Biochemist: What surface of the target does the binder cover?

Structural biologist: The target is a bacterial dehydrogenase related to the short-chain alcohol dehydrogenases. The 89-residue minibinder pairs a strand with one of its strands and lays helices over the largely hydrophobic helical surfaces on either side. Every structure and binding effect here is computed, not measured.

Biochemist: The target sequence is: MRRLAPSHIVNITSVAARTGSPGEYVAYAATKAALDALTVGLARELAPQRIHVNAVSPGTIDTTIHARAGEPDRPARVAQRIPMQRPGQPEEIANAVAWLVSPEASYITATILEATGGL

The starting binder is: QREELREIREAAVEAVRLDEEAAAAAADDDDDDAPFGVVAVVKNLPPGPALERYLNALARVLGPSYREELVRRLEEILERLNRARRVPQ

Our template is always the best design so far. How does A23R/S65P change affinity?

Structural biologist: It probably leaves it about unchanged. In the binder's first helix, Ala23 rests on target Tyr28. Arginine adds packing and a hydrogen bond with target Tyr25, but approaches target Arg74, where repulsion may offset the gain. Binder position 65 makes no lasting contact either way. The template stays.

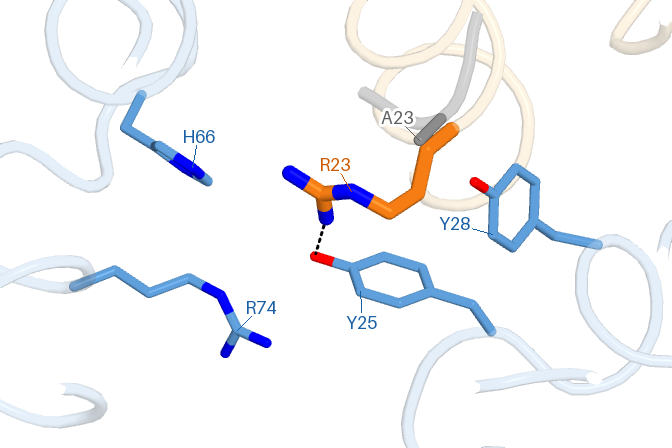
A23R beside target Tyr25, Tyr28 and Arg74, with the old side chain gray, the new one orange and target residues blue. In every panel, a dashed line is a polar contact in that particular model; some don't hold up in repeat predictions, and the text doesn't count them.

Biochemist: In which direction does V39P/A40T/L62F/L70A move binding?

Structural biologist: Upward, by prediction, so this becomes the template. On the binder's strand, Thr40 hydrogen-bonds to target Asn11, where alanine only packed. In its second helix, Leu62 grazed target Ala34, whereas the larger phenylalanine covers Thr31, Ala34 and Leu35. Binder Pro39 keeps valine's backbone bond to target Ile12, and position 70 stays off the interface. No single substitution can take the credit.

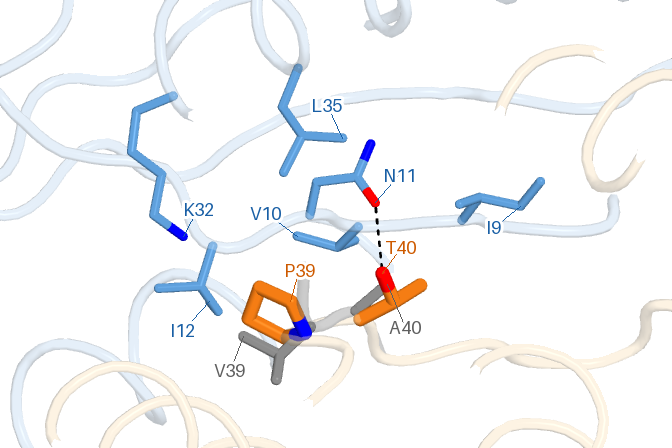
V39P/A40T with target Ile9, Val10, Asn11 and Ile12.

Biochemist: Were the binder to carry Y54H, how would it fare?

Structural biologist: Likely worse than the template. Tyr54, in the binder's second helix, lies against target Ile9 and Leu42 and hydrogen-bonds to Asn11. Histidine keeps the packing but loses the bond, presumably because it is too short.

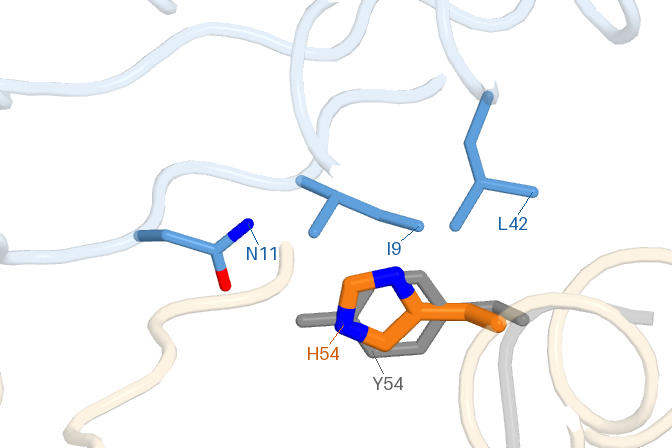
Y54H with target Ile9, Asn11 and Leu42.

Biochemist: How would you describe the impact of A12M/V42T?

Structural biologist: Negative, most likely. Binder Met12 keeps alanine's contacts with target Ala94 and Val97 and adds Ile12. Binder Thr42 trades valine's packing against target Ile9 for a hydrogen bond to the His8 backbone, while binder Lys43 loses its own backbone bond there. Disturbed strand pairing may be the cost.

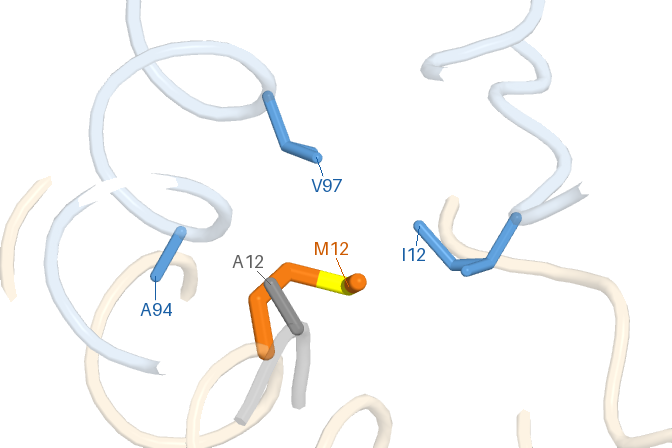
A12M with target Ile12, Ala94 and Val97.

Biochemist: Does A23R alone disrupt association?

Structural biologist: No, it is predicted to promote association, and it joins the template. The longer side chain spans target Tyr25 and Tyr28, where alanine reached only Tyr28, and arginine generally sits well against aromatic rings. The first round had a different template and included S65P, so the cause of the differing outcomes is unclear.

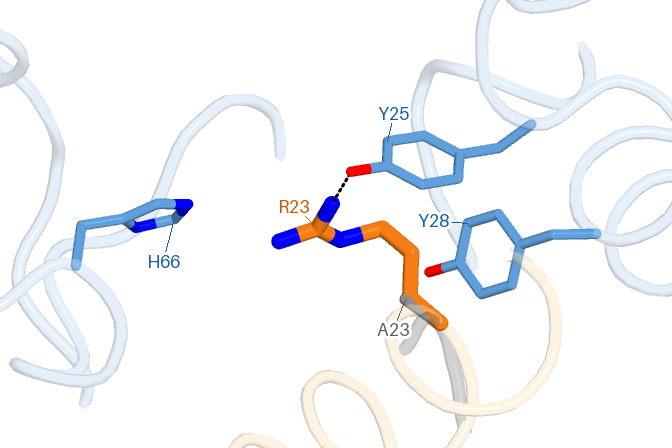
A23R with target Tyr25, Tyr28 and His66.

Biochemist: True or false: with P35R, the binder no longer matches the template.

Structural biologist: False; it is expected to bind about as well. Neither proline nor arginine at this binder loop position holds a contact with the target, and the substitution is not kept.

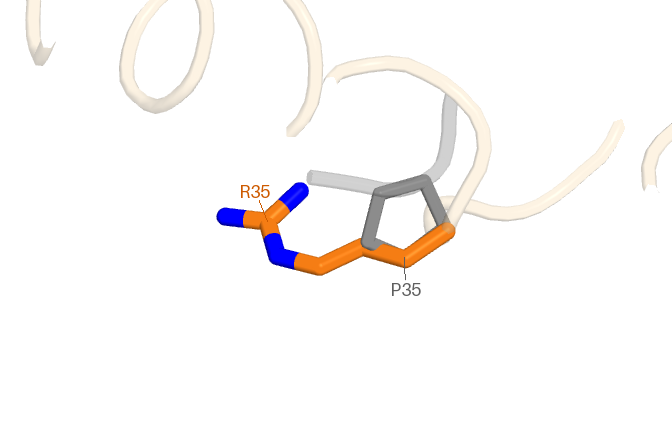
P35R, with no target residue near enough to draw.

Biochemist: What does A15W/E20H/P39M/Y54N do to affinity?

Structural biologist: It probably lowers it sharply. Binder Asn54 touches target Leu38 and Leu42 but loses tyrosine's contact with Ile9 and bond to Asn11. Binder Trp15 only grazes target Ile12, as alanine did, and binder Met39 retains proline's contacts. Binder His20 adds a hydrogen bond to target Thr63. Given Y54H, losing the tyrosine plausibly contributes.

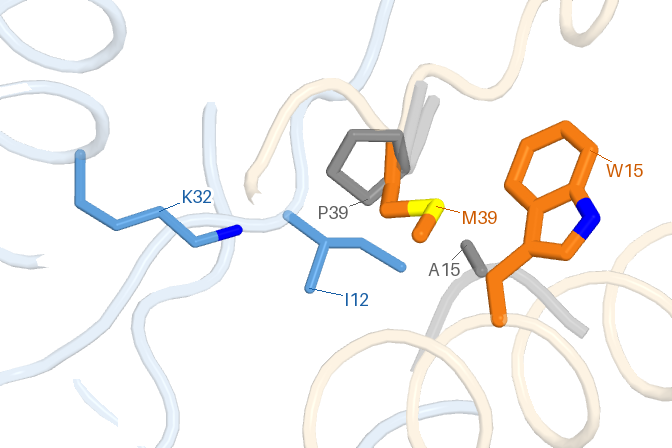
P39M/A15W with target Ile12 and Lys32.

Biochemist: Which way does binding go with R23F/V42N/A57M/F62Y?

Structural biologist: Steeply downward, in the prediction. Binder Asn42 loosens the contact with target Ile9, binder Met57 shifts from target Leu42 to Leu38, and binder Tyr62 loses target Ala34 and Leu38. Binder Phe23 still covers both target tyrosines. Adding polar groups at hydrophobic contacts may be part of the trouble.

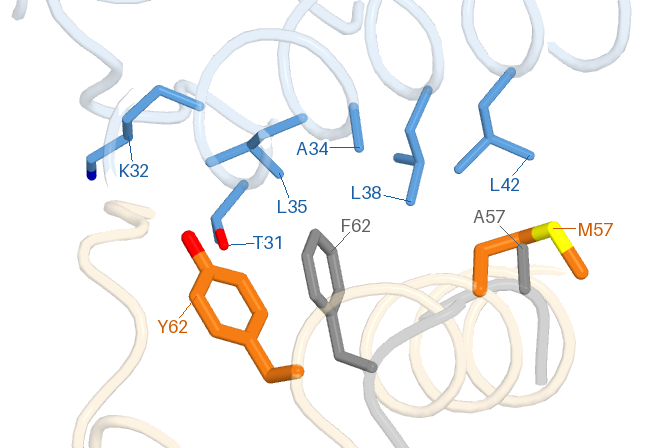
F62Y/A57M with target Thr31, Ala34, Leu35, Leu38 and Leu42.

Biochemist: How would a binder carrying R23F/P39L compare?

Structural biologist: Likely far worse than the template, and the contacts don't readily explain it. Binder Phe23 keeps target Tyr25 and Tyr28, and binder Leu39 keeps the packing and backbone bond with target Ile12, though binder Ile8 leaves target Ala98. Arginine's charge or proline's rigidity could matter.

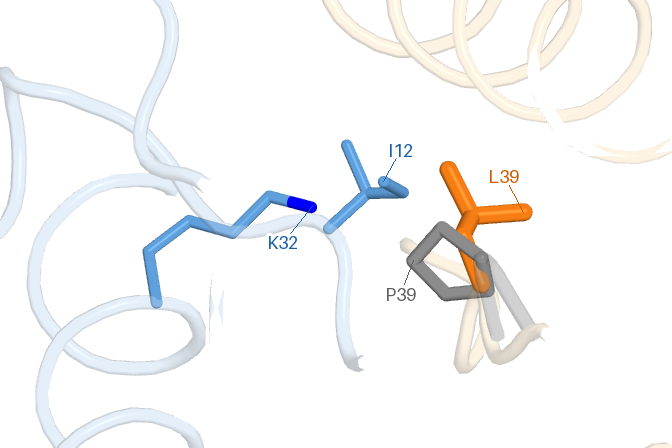
P39L with target Ile12 and Lys32.

Biochemist: What is the impact of R17E/L74I?

Structural biologist: Positive, most likely, and both enter the template. These positions, in the binder's first and third helices, have no stable target contact before or after. Elsewhere, contacts with target Pro90 and Ile51 disappear, so the interface leaves the gain unexplained.

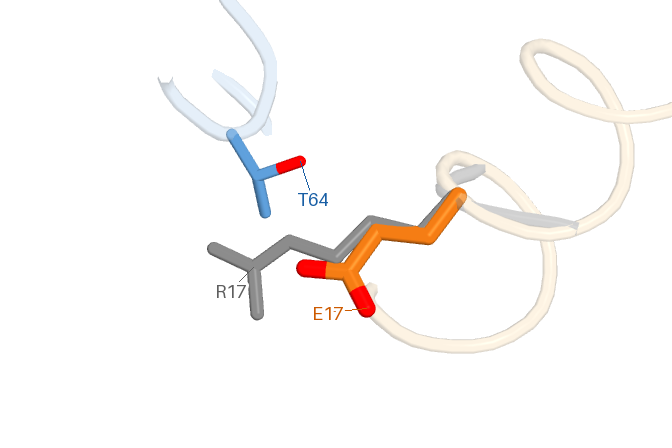
R17E with target Thr64.

Biochemist: Does V61F interfere with association?

Structural biologist: No, predicted association is essentially unaffected. Binder Val61 touches target Leu38; phenylalanine moves to Ala34, which binder Phe62 then gives up. The extra bulk seems merely to redistribute packing, and the template keeps valine.

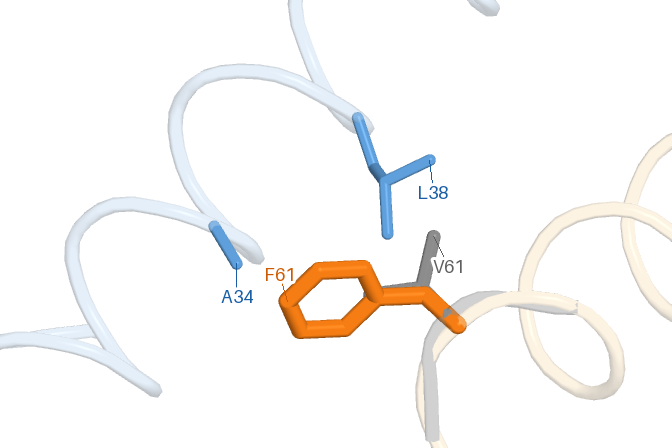
V61F with target Ala34 and Leu38.

Biochemist: True or false: V42R/L45F/R53V/A57P binds less well than the template.

Structural biologist: True, and by a wide predicted margin. Binder Arg42 and Phe45 both lose the packing against target Ile9. Binder Val53 gives up arginine's salt bridge to target Glu45 and contact with Leu42. Binder Pro57 shifts from target Leu42 to Leu38 and may distort its own helix. Any of these could contribute.

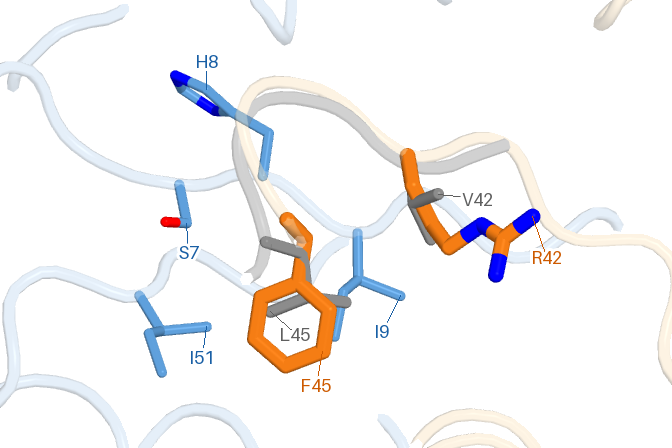
L45F/V42R with target Ser7, His8, Ile9 and Ile51.

Biochemist: How does D19F/T40Y/Y54T/A57I change affinity?

Structural biologist: It probably lowers it greatly. Binder Asp19 hydrogen-bonds to target Tyr28 and forms a salt bridge with Lys32; phenylalanine loses both and reaches toward Thr13, Ser14 and Pro58. Binder positions 40 and 54 both lose their hydrogen bonds to target Asn11, while binder Ile57 adds target Leu38. New packing apparently fails to replace the polar pairings.

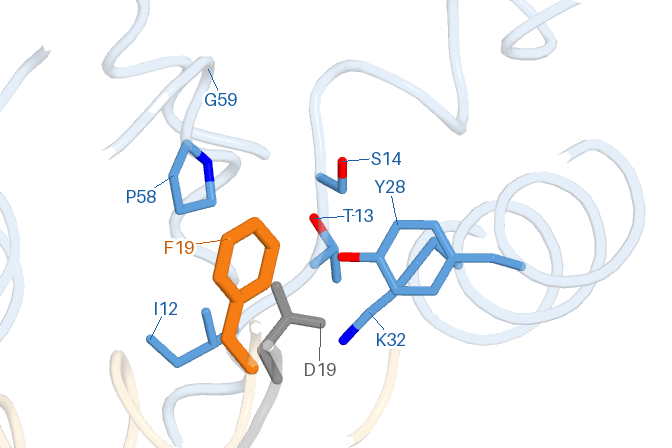
D19F with target Thr13, Ser14, Tyr28, Lys32 and Pro58.

Biochemist: In which direction does E20Q move binding?

Structural biologist: Neither way appreciably, as modelled. Binder Gln20 lies against target Thr63 as glutamate did and adds Ile65, suggesting that the charge matters little here. The template stays.

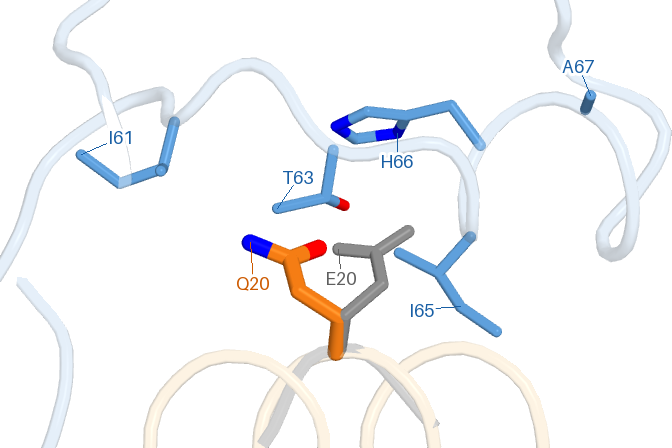
E20Q with target Ile61, Thr63 and Ile65.

Biochemist: Were the binder to carry R23A/V41L/V42E/A50T, how would it fare?

Structural biologist: Likely far worse. It cannot be placed reliably on the target, so its contacts are unknown. In the template, Arg23 covers the target tyrosines, the binder's Val41 and Val42 meet target Val97 and Ile9, and binder Ala50 is peripheral. Putting a charge beside target Ile9 is one plausible problem.

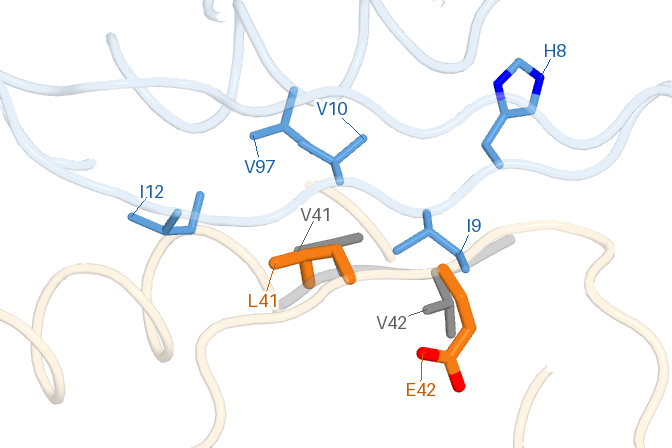
V41L/V42E with target Ile9, Val10 and Val97.

Biochemist: How would you describe the effect of D19S/V42L/Y54R/F62W?

Structural biologist: Strongly negative, most likely, again without a trustworthy bound arrangement. This round replaces the binder's partners for target Lys32, Ile9, Asn11 and the patch around Leu35 all at once, so the blame cannot be divided.

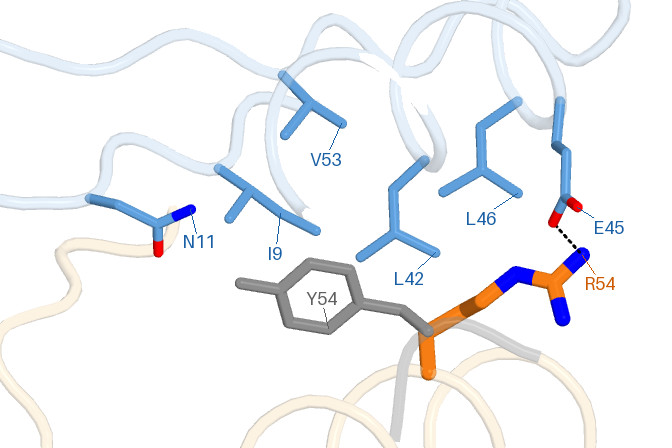
Y54R with target Ile9, Asn11, Leu42 and Glu45.

Biochemist: Does I8V/A12I/A15S/F62I disrupt association?

Structural biologist: Yes, severely, according to the prediction. Binder Val8 loses isoleucine's contacts with target Ala98 and Val101, and binder Ile62 misses target Leu38, which phenylalanine reaches. The binder's Ile12 gains no partners, and its Ser15 loses a faint contact. Shorter reach at positions 8 and 62 may be responsible.

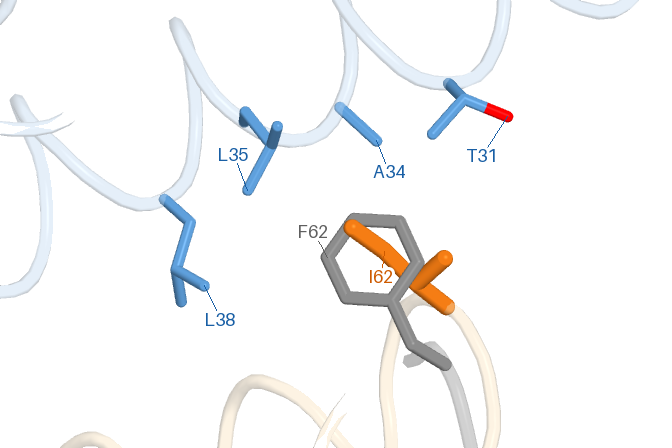
F62I with target Thr31, Ala34, Leu35 and Leu38.

Biochemist: True or false: with R9P/D19E/A27M/N44D, the binder no longer binds as well.

Structural biologist: True, it is expected to bind less well. Binder Pro9 loses arginine's hydrogen bond to target Asn95 and may strain the helix. Binder Glu19 keeps the bond to target Tyr28 but not the Lys32 salt bridge. Binder Asp44 cannot donate asparagine's hydrogen bonds to the target backbone at Ala5 and Pro6. Binder Met27 touches target Tyr25, as alanine did.

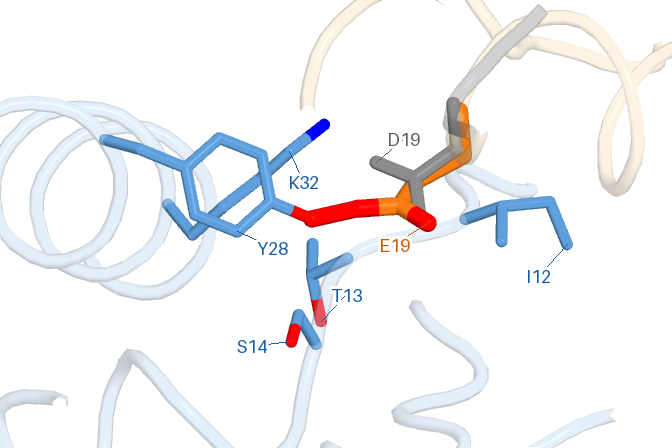
D19E with target Ile12, Tyr28 and Lys32.

Biochemist: Which design is best overall?

Structural biologist: The one carrying R17E/A23R/V39P/A40T/L62F/L70A/L74I. It is predicted to bind far better than the start, with a confidently modelled interface. Its sequence is: QREELREIREAAVEAVELDEEARAAAADDDDDDAPFGVPTVVKNLPPGPALERYLNALARVFGPSYREEAVRRIEEILERLNRARRVPQ

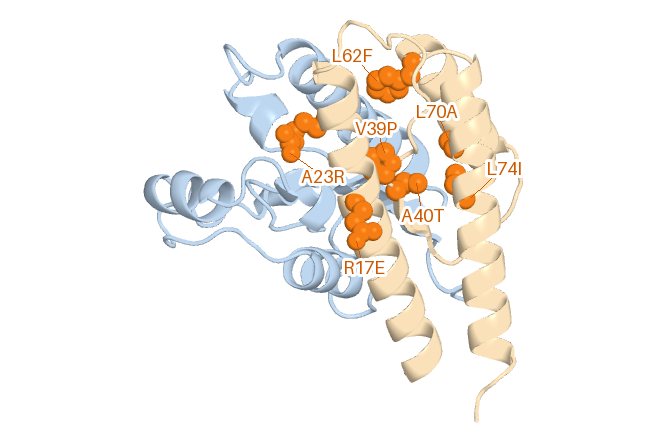
The final complex, with the target pale blue, the binder pale orange and side chains that differ from the start as orange spheres.

Biochemist: So what does this target want from a binder?

Structural biologist: The predictions favor backbone pairing from binder positions 39, 41 and 43 to target Ile12, Val10 and His8. Around that strand, they favor the binder's hydrophobic Val42 and Leu45 against target Ile9, an amide at position 44, and binder Thr40 and Tyr54 hydrogen-bonding to target Asn11. Of these, only the tyrosine is supported by a lone substitution.

Along the binder's first helix, the favored design uses hydrophobic residues at 8, 12, 13 and 16, Arg9 for target Asn95, and a short acid at 19 for target Tyr28 and Lys32. Arginine at 23, across the target tyrosines, gives a predicted gain by itself. In the second helix, binder Arg53 pairs with target Glu45, and binder Phe62 spreads a nonpolar ring over the patch around target Leu35.

The predictions argue against replacing binder Tyr54. Less directly, because the substitutions come in groups, they discourage polar or charged residues at 42, prolines within the contacting helices, and trading salt bridges or hydrogen bonds for bulk.